Researcher: The target is a RusA family crossover junction endodeoxyribonuclease from Clostridium. Its site combines a helix, the adjoining loops and nearby strands, and the binder is an antibody Fv.

Target sequence: MLQGARWKIPRRLYKALIVAYYKIPKSYSKKRVQAIRDGLEKPIKKPDADNIAKIILDSLNGIAYKDDSQIIELSVIKRYTEENERVEFELI

Starting binder: VH: EVQLVESGGGLVQPGGSLRLSCAASGFTRSFVIMNWVRQAPGKGLEWVSWITNKPDSHYYADSVKGRFTISRDNAKNSLSLQMNSLRDEDTAVYYCAREEFSIGNSNIKVWGQGTTVTVSS VL: DIQMTQSPSSVSASVGDRVTITCRASQGNSKNLAWYQQKPGKAPKFLIYAASNLKSGVPSRFSGSGSGTDFTLTISSLQPEDFATYYCLQKYNRVFTFGGGTKVEIK

Structure prediction before any mutation:
Amino acid sequence: MLQGARWKIPRRLYKALIVAYYKIPKSYSKKRVQAIRDGLEKPIKKPDADNIAKIILDSLNGIAYKDDSQIIELSVIKRYTEENERVEFELI
Amino acid sequence: EVQLVESGGGLVQPGGSLRLSCAASGFTRSFVIMNWVRQAPGKGLEWVSWITNKPDSHYYADSVKGRFTISRDNAKNSLSLQMNSLRDEDTAVYYCAREEFSIGNSNIKVWGQGTTVTVSS
Amino acid sequence: DIQMTQSPSSVSASVGDRVTITCRASQGNSKNLAWYQQKPGKAPKFLIYAASNLKSGVPSRFSGSGSGTDFTLTISSLQPEDFATYYCLQKYNRVFTFGGGTKVEIK
């Protein structure tokens, strides 16, 4: 007979990391693309970091956690990519 | 690039059981949601189930609840679907599919080629 | 769960024609809708996310629009390789629901 019923264990708390990768516009000059590759220019394009966080975290209620009150630390990073646009997500 | 390969399809009688597998390759350790989606002959797509990892969570379509069990083997990077009490209407091509985030939402992005399940008397 | 009503169920069109496909959700309050293309014997191919955003590599003749309950996929000038069945998809309350599909046939 097992004694460690799950319902007695405190809720797990998480740190969340979100990295949003924005595509470099084809219209940018070679000089501007090189500045991006050198880390001198970051995406300032919408959606903003807080909007991205709200959408992703709301979509995971009842999926990755019961509600987003379990997220005690959140990092959102906007980067350019030369590959496909994407969002990477991790719970720690 | 992520690739998904399903296996385990075949012919089975009504009331029988079958276990489908999906092997993933090119995988990173990012949070992902894995799905099973099926398509009956000449019919549309129907979602069956999803499962997460870190933390574990799962959900089923009403049409399969209590008969199908989705599971993951993290060590083998594989997905399974145990199908019990099979019915004629379960006849379909079964796709393994990976759900990934885009800027603004989550979508099924990567599909396997499918494995065929036929439930026939 | 929501229901997704996709129309028409099929359409015959000539190369160069404009084709419009609609999806209507029985409930909806977001732009969280995706479109997929499927050719016979193949797995579905992801085309559009968040109602209107083209996946990288999808030709610009494809476009999507809509919000709430009503969504459209448009092919502005139909090409021979666009012969396929198209599906919409939405996730609502943890459940995915596909539209019934629209088969596009080239005359």

How do they fit together?

Modeller: The structures are computed, so every contact and binding effect here is a prediction rather than a measurement. Numbering runs sequentially along each chain.

Heavy F31 rests against target L60, A64 and F89, and heavy F101 against target I56, L60, V87 and F89. Their backbones hydrogen-bond to those of target F89 and V87, respectively. Heavy I103 meets target Y22, P47, E85 and V87, while heavy W50, heavy S57 and light R94 gather around target I63.

Researcher: How would you classify the first step, heavy F31W?

Modeller: Affinity-reducing, by prediction. The phenylalanine in CDR-H1 fits a hydrophobic patch, and the larger indole may be too bulky there. That is only an inference, since the variant cannot be placed reliably on the target. The starting design remains the current lead.

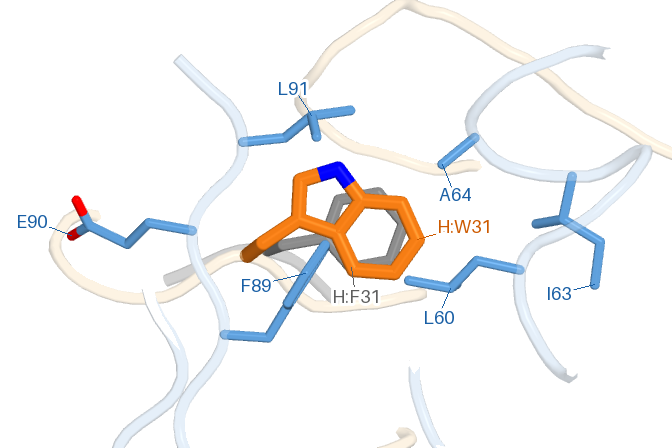
Heavy F31W near target L60, A64 and F89, with the old side chain gray, the new one orange and target residues blue. Each close-up shows one of several predicted models, with close polar atoms joined by dashes; the text follows the consensus of the predictions, so the two can differ.

Researcher: Is heavy G104Y with light S56T likely to make the binder stickier?

Modeller: No, predicted binding is unchanged. In CDR-H3, glycine grazes target I55, whereas tyrosine leans on target P47. In CDR-L2, threonine turns faint contacts with target K23 and N84 into hydrogen bonds. Heavy F101 loses target F89, however, perhaps offsetting those gains. The pair is set aside.

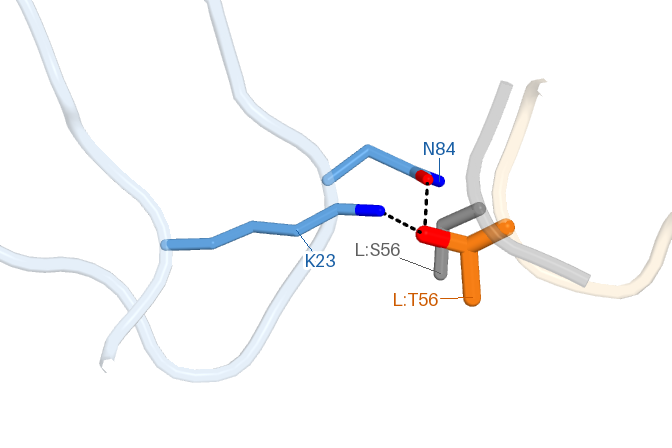
Light S56T beside target K23 and N84.

Researcher: Is heavy G104Y with heavy N105G harmful or helpful?

Modeller: Helpful, the predictions suggest, and both enter the current lead. The contacts do not explain why: the tyrosine only brushes target P47 and I55, heavy position 105 skims target I55 and I56 as before, and heavy F101 again loses target F89. Moving the glycine might let the loop bend more comfortably, but neither mutation can take sole credit.

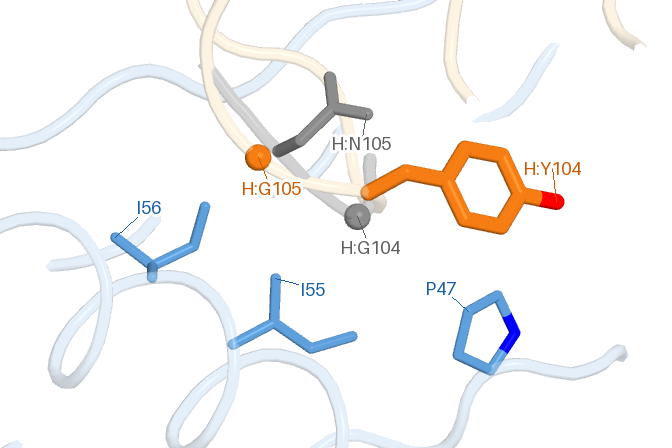
Heavy G104Y and N105G with target P47, I55 and I56.

Researcher: Is the heavy I103V variant stronger or weaker than the current lead?

Modeller: Stronger, as modelled, so it is kept. Isoleucine touches target Y22, P47 and V87, while valine, one carbon smaller, settles against target P47 and I52. A compact branched side chain may seat this part of CDR-H3 better, even though light Y49 loses its hydrogen bond to target E85.

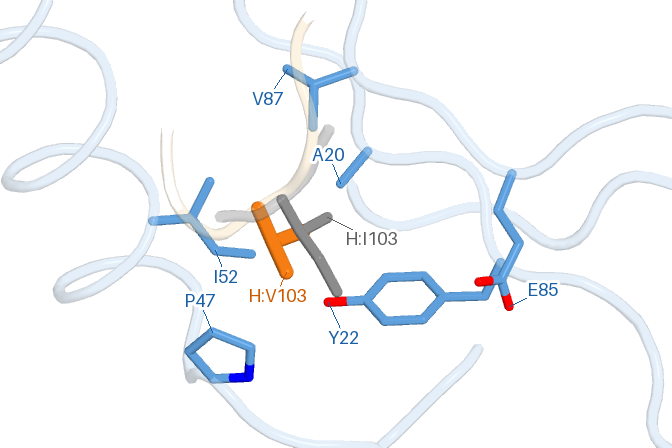
Heavy I103V among target Y22, P47, I52 and V87.

Researcher: What do heavy S30F and Y104R together do to affinity?

Modeller: They lower predicted affinity, and neither is kept. Serine hydrogen-bonds to the backbone of target F89 and touches target E90. Phenylalanine has no hydroxyl for that bond and lies against target E88. Arginine contacts target P47, heavy R29 gains a salt bridge to target E90, and heavy V103 reaches target Y22. These additions apparently fail to compensate, though either mutation could be responsible.

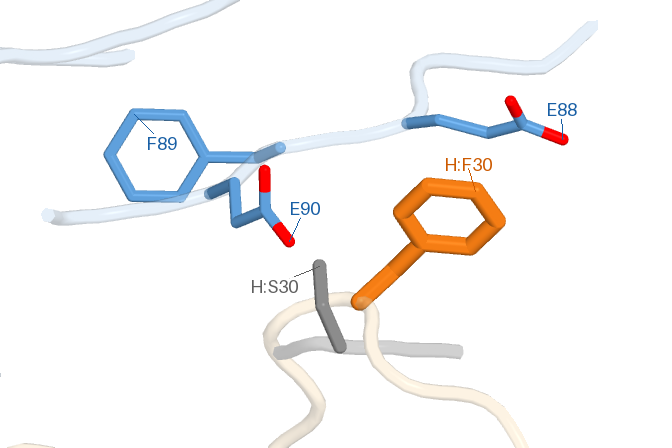
Heavy S30F alongside target E88, F89 and E90.

Researcher: How would you classify heavy S57N?

Modeller: As affinity-reducing in the model, so serine stays. Either residue at this CDR-H2 position hydrogen-bonds to the backbone of target I63. Heavy T52 gains contact with that isoleucine, but heavy K54 comes close to target R12, and repulsion between their positive charges may account for the loss.

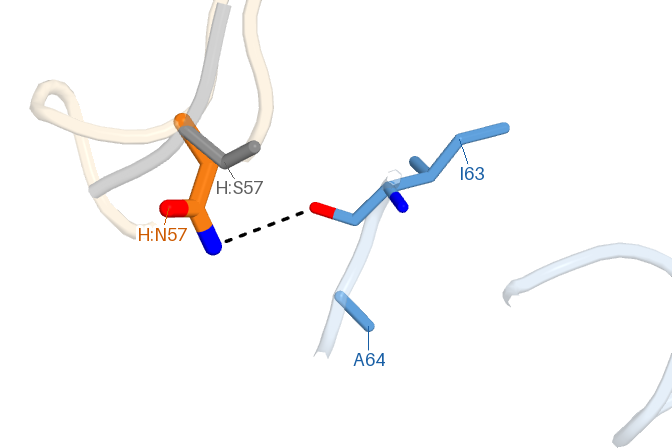
Heavy S57N next to target I63 and A64.

Researcher: Are heavy E99L and F101L likely to make the binder stickier?

Modeller: Yes, it is expected to be stickier, and both CDR-H3 mutations carry forward. Heavy L101 gives up target I56 but retains target L60 and V87, including the backbone bond. Heavy position 99 has no lasting target contact with either residue, so removing its charge could act through the loop's own structure. Heavy I33 also gains contact with target I63. The two contributions cannot be separated.

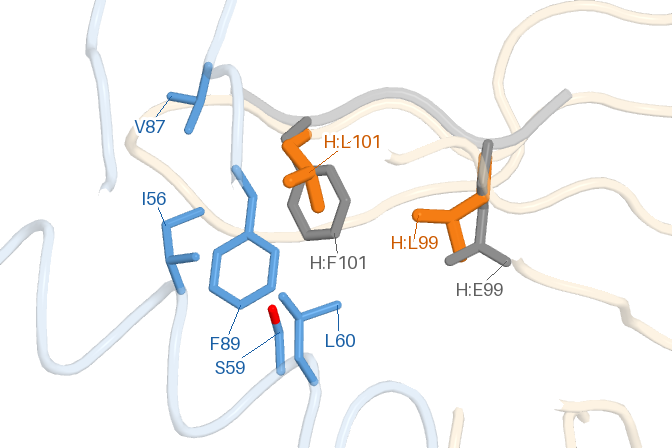
Heavy F101L and E99L with target I56, L60, V87 and F89.

Researcher: Is heavy R29S with heavy P55D harmful or helpful?

Modeller: Neither, by prediction, so the current lead stands. Serine hydrogen-bonds to target E88, where arginine has no steady partner. Aspartate trades proline's nonpolar contacts with target A64 and L91 for a salt bridge to target R12. Heavy S30 bonds to the backbone of target F89 and heavy W50 reaches target G62, but heavy K54 again approaches target R12. Repulsion and lost packing may cancel the gains.

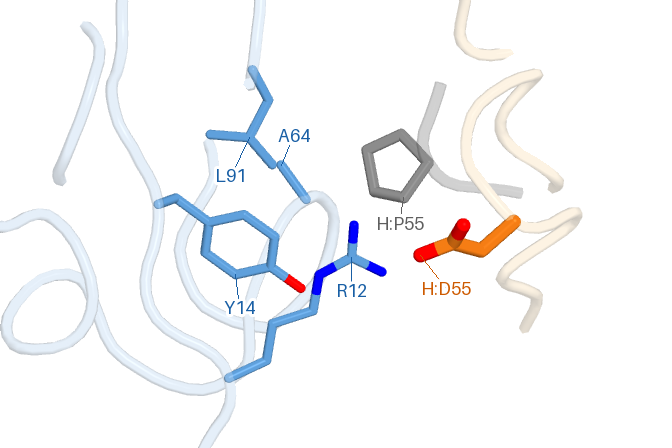
Heavy P55D with target R12, Y14, A64 and L91.

Researcher: On this lead, does heavy S57N give a stronger or weaker binder?

Modeller: Neither, it is computed to be about on par and is not adopted. Serine now only grazes target I63, and asparagine restores the hydrogen bond to its backbone. That bond may simply repay the cost of taking the amide out of water.

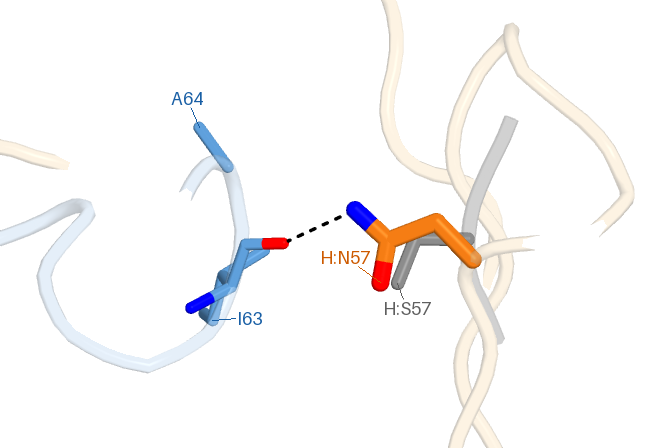
Heavy S57N beside target I63 and A64.

Researcher: What does heavy S30A do to affinity?

Modeller: Nothing meaningful; predicted affinity holds steady. Neither residue keeps a stable contact with the target in this background, which probably makes the hydroxyl dispensable. Serine stays.

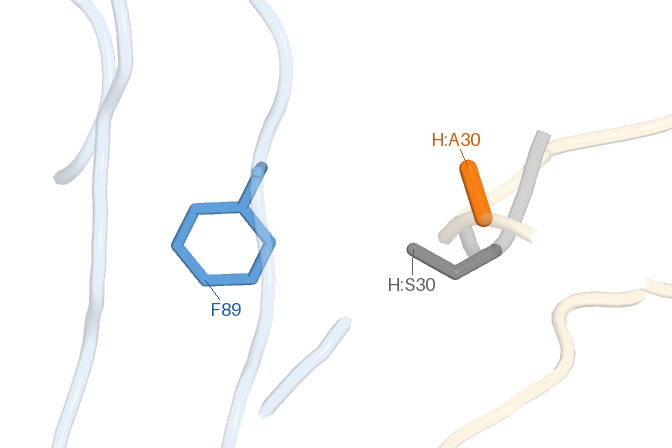
Heavy S30A shown with target F89.

Researcher: How would you classify heavy D56G combined with heavy S57N?

Modeller: Neutral in the predictions, so the pair is left out. Heavy position 56 has no consistent target partner before or after. Asparagine again bonds to the backbone of target I63, while heavy P55 loses target A64 and L91, possibly an even exchange.

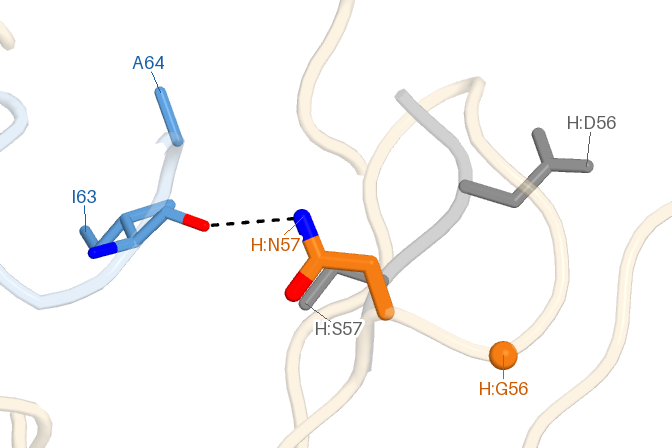
Heavy S57N and D56G with target I63 and A64.

Researcher: Are heavy W50Y and V103L likely to make the binder stickier?

Modeller: No, modelled binding is about the same, although the binder shifts on the target. Tyrosine keeps tryptophan's contact with target I63 and adds a hydrogen bond to its backbone. Leucine keeps target P47 but exchanges target I52 for A20 and Y22.

Heavy F31 and S106 gain hydrogen bonds to target F89 and S59, respectively, and heavy P55 swaps target A64 for Y14. Meanwhile, heavy I33 loses target I63 and light R94 loses target G62. This looks like an alternative fit of similar quality, and the current lead stays.

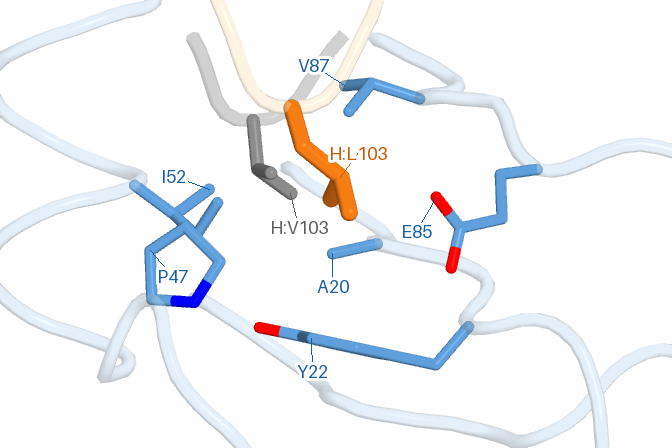
Heavy V103L among target A20, Y22, P47 and I52.

Researcher: Is heavy F31L with heavy P55A harmful or helpful?

Modeller: Apparently neither, as computed, and they are not retained. Leucine holds target L60 and F89, gaining a backbone bond to the latter but missing target A64. Alanine gives up proline's contacts with target A64 and L91, while heavy S30 picks up target E88. A smaller hydrophobic residue thus seems tolerable at heavy position 31, at least in this pairing.

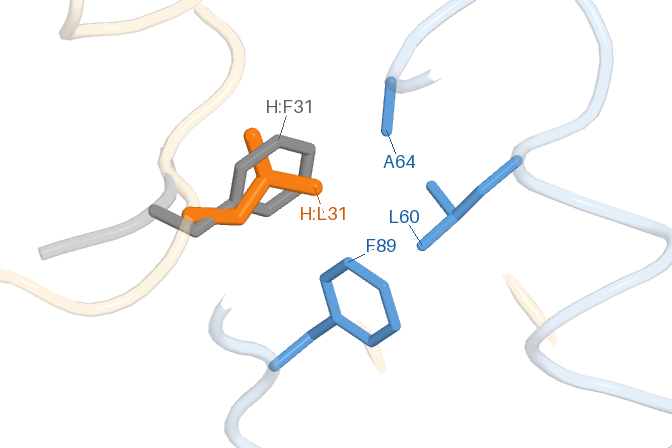
Heavy F31L with target L60, A64 and F89.

Researcher: Is the variant with heavy I33V and S57N stronger or weaker than the current lead?

Modeller: Stronger, by prediction, and both are kept. Valine in CDR-H1 preserves the contact with target I63. Asparagine replaces serine's glancing touch with hydrogen bonds to the backbones of target I63 and A64, although heavy P55 loses target A64. Since heavy S57N alone is neutral on the same lead, the valine appears to matter, perhaps by making room for the target loop to approach the asparagine. Its effect alone is unknown.

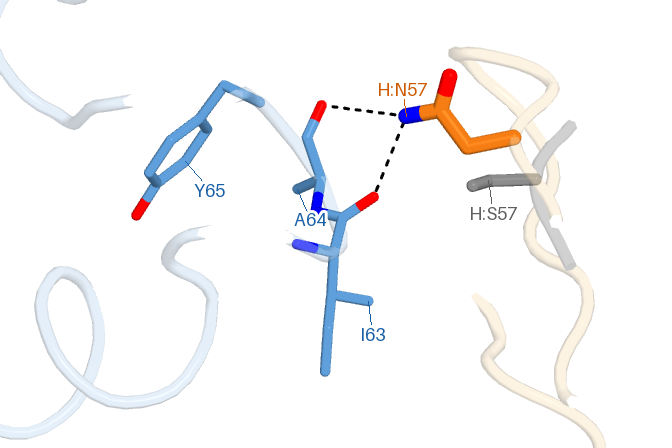
Heavy S57N beside target I63, A64 and Y65.

Researcher: What do heavy D56G and S102L do to affinity?

Modeller: They are predicted to lower it, so both are dropped. Heavy position 56 still lacks a steady target contact. Leucine, like serine, only skims target I56 and V87, and also brushes target E85. Heavy S30 and Y104 gain contacts with target E88 and P47, respectively, so the contacts offer no clear reason for the decline.

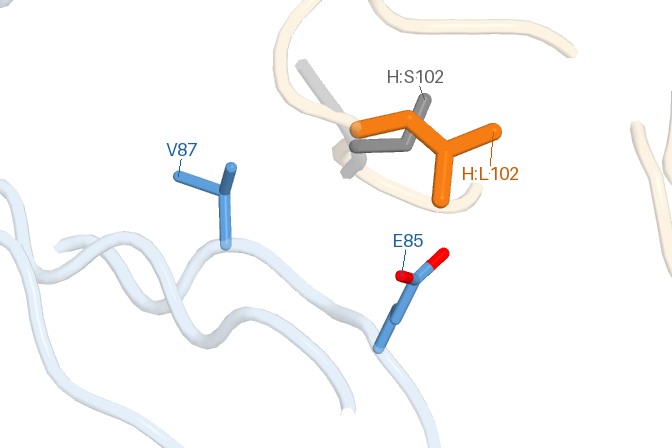
Heavy S102L near target E85 and V87.

Researcher: Which design comes out best overall?

Modeller: The one carrying heavy I33V, S57N, E99L, F101L, I103V, G104Y and N105G, with the light chain unchanged. It is predicted to be far better than the start, and its interface is modelled with confidence.

Final binder: VH: EVQLVESGGGLVQPGGSLRLSCAASGFTRSFVVMNWVRQAPGKGLEWVSWITNKPDNHYYADSVKGRFTISRDNAKNSLSLQMNSLRDEDTAVYYCARLELSVYGSNIKVWGQGTTVTVSS VL: DIQMTQSPSSVSASVGDRVTITCRASQGNSKNLAWYQQKPGKAPKFLIYAASNLKSGVPSRFSGSGSGTDFTLTISSLQPEDFATYYCLQKYNRVFTFGGGTKVEIK

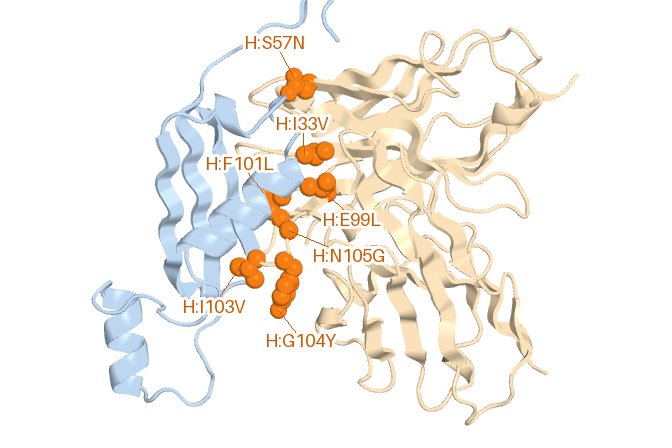
The final complex, with the target pale blue, the binder pale orange and side chains that differ from the start as orange spheres.

Researcher: What does this target want from a binder?

Modeller: The predictions favor moderately sized hydrophobic side chains: heavy F31 against target L60, A64 and F89, heavy L101 against target L60, V87 and F89, and heavy V103 against target P47 and I52. Heavy L101 also pairs its backbone with that of target V87.

They favor surrounding target I63 with heavy V33, heavy W50 and light F96, while polar side chains bond to the nearby backbone: heavy N57 to target I63 and A64, light K91 to target S59 and N61, and light R94 to target G62. Heavy S106 adds a hydrogen bond to target S59.

They argue against tryptophan at heavy position 31 and against the heavy pairs S30F with Y104R and D56G with S102L. Bringing heavy K54 near target R12 may also be worth avoiding. Extra hydrogen bonds do not reliably raise predicted affinity, and asparagine at heavy position 57 is favored only alongside valine at heavy position 33.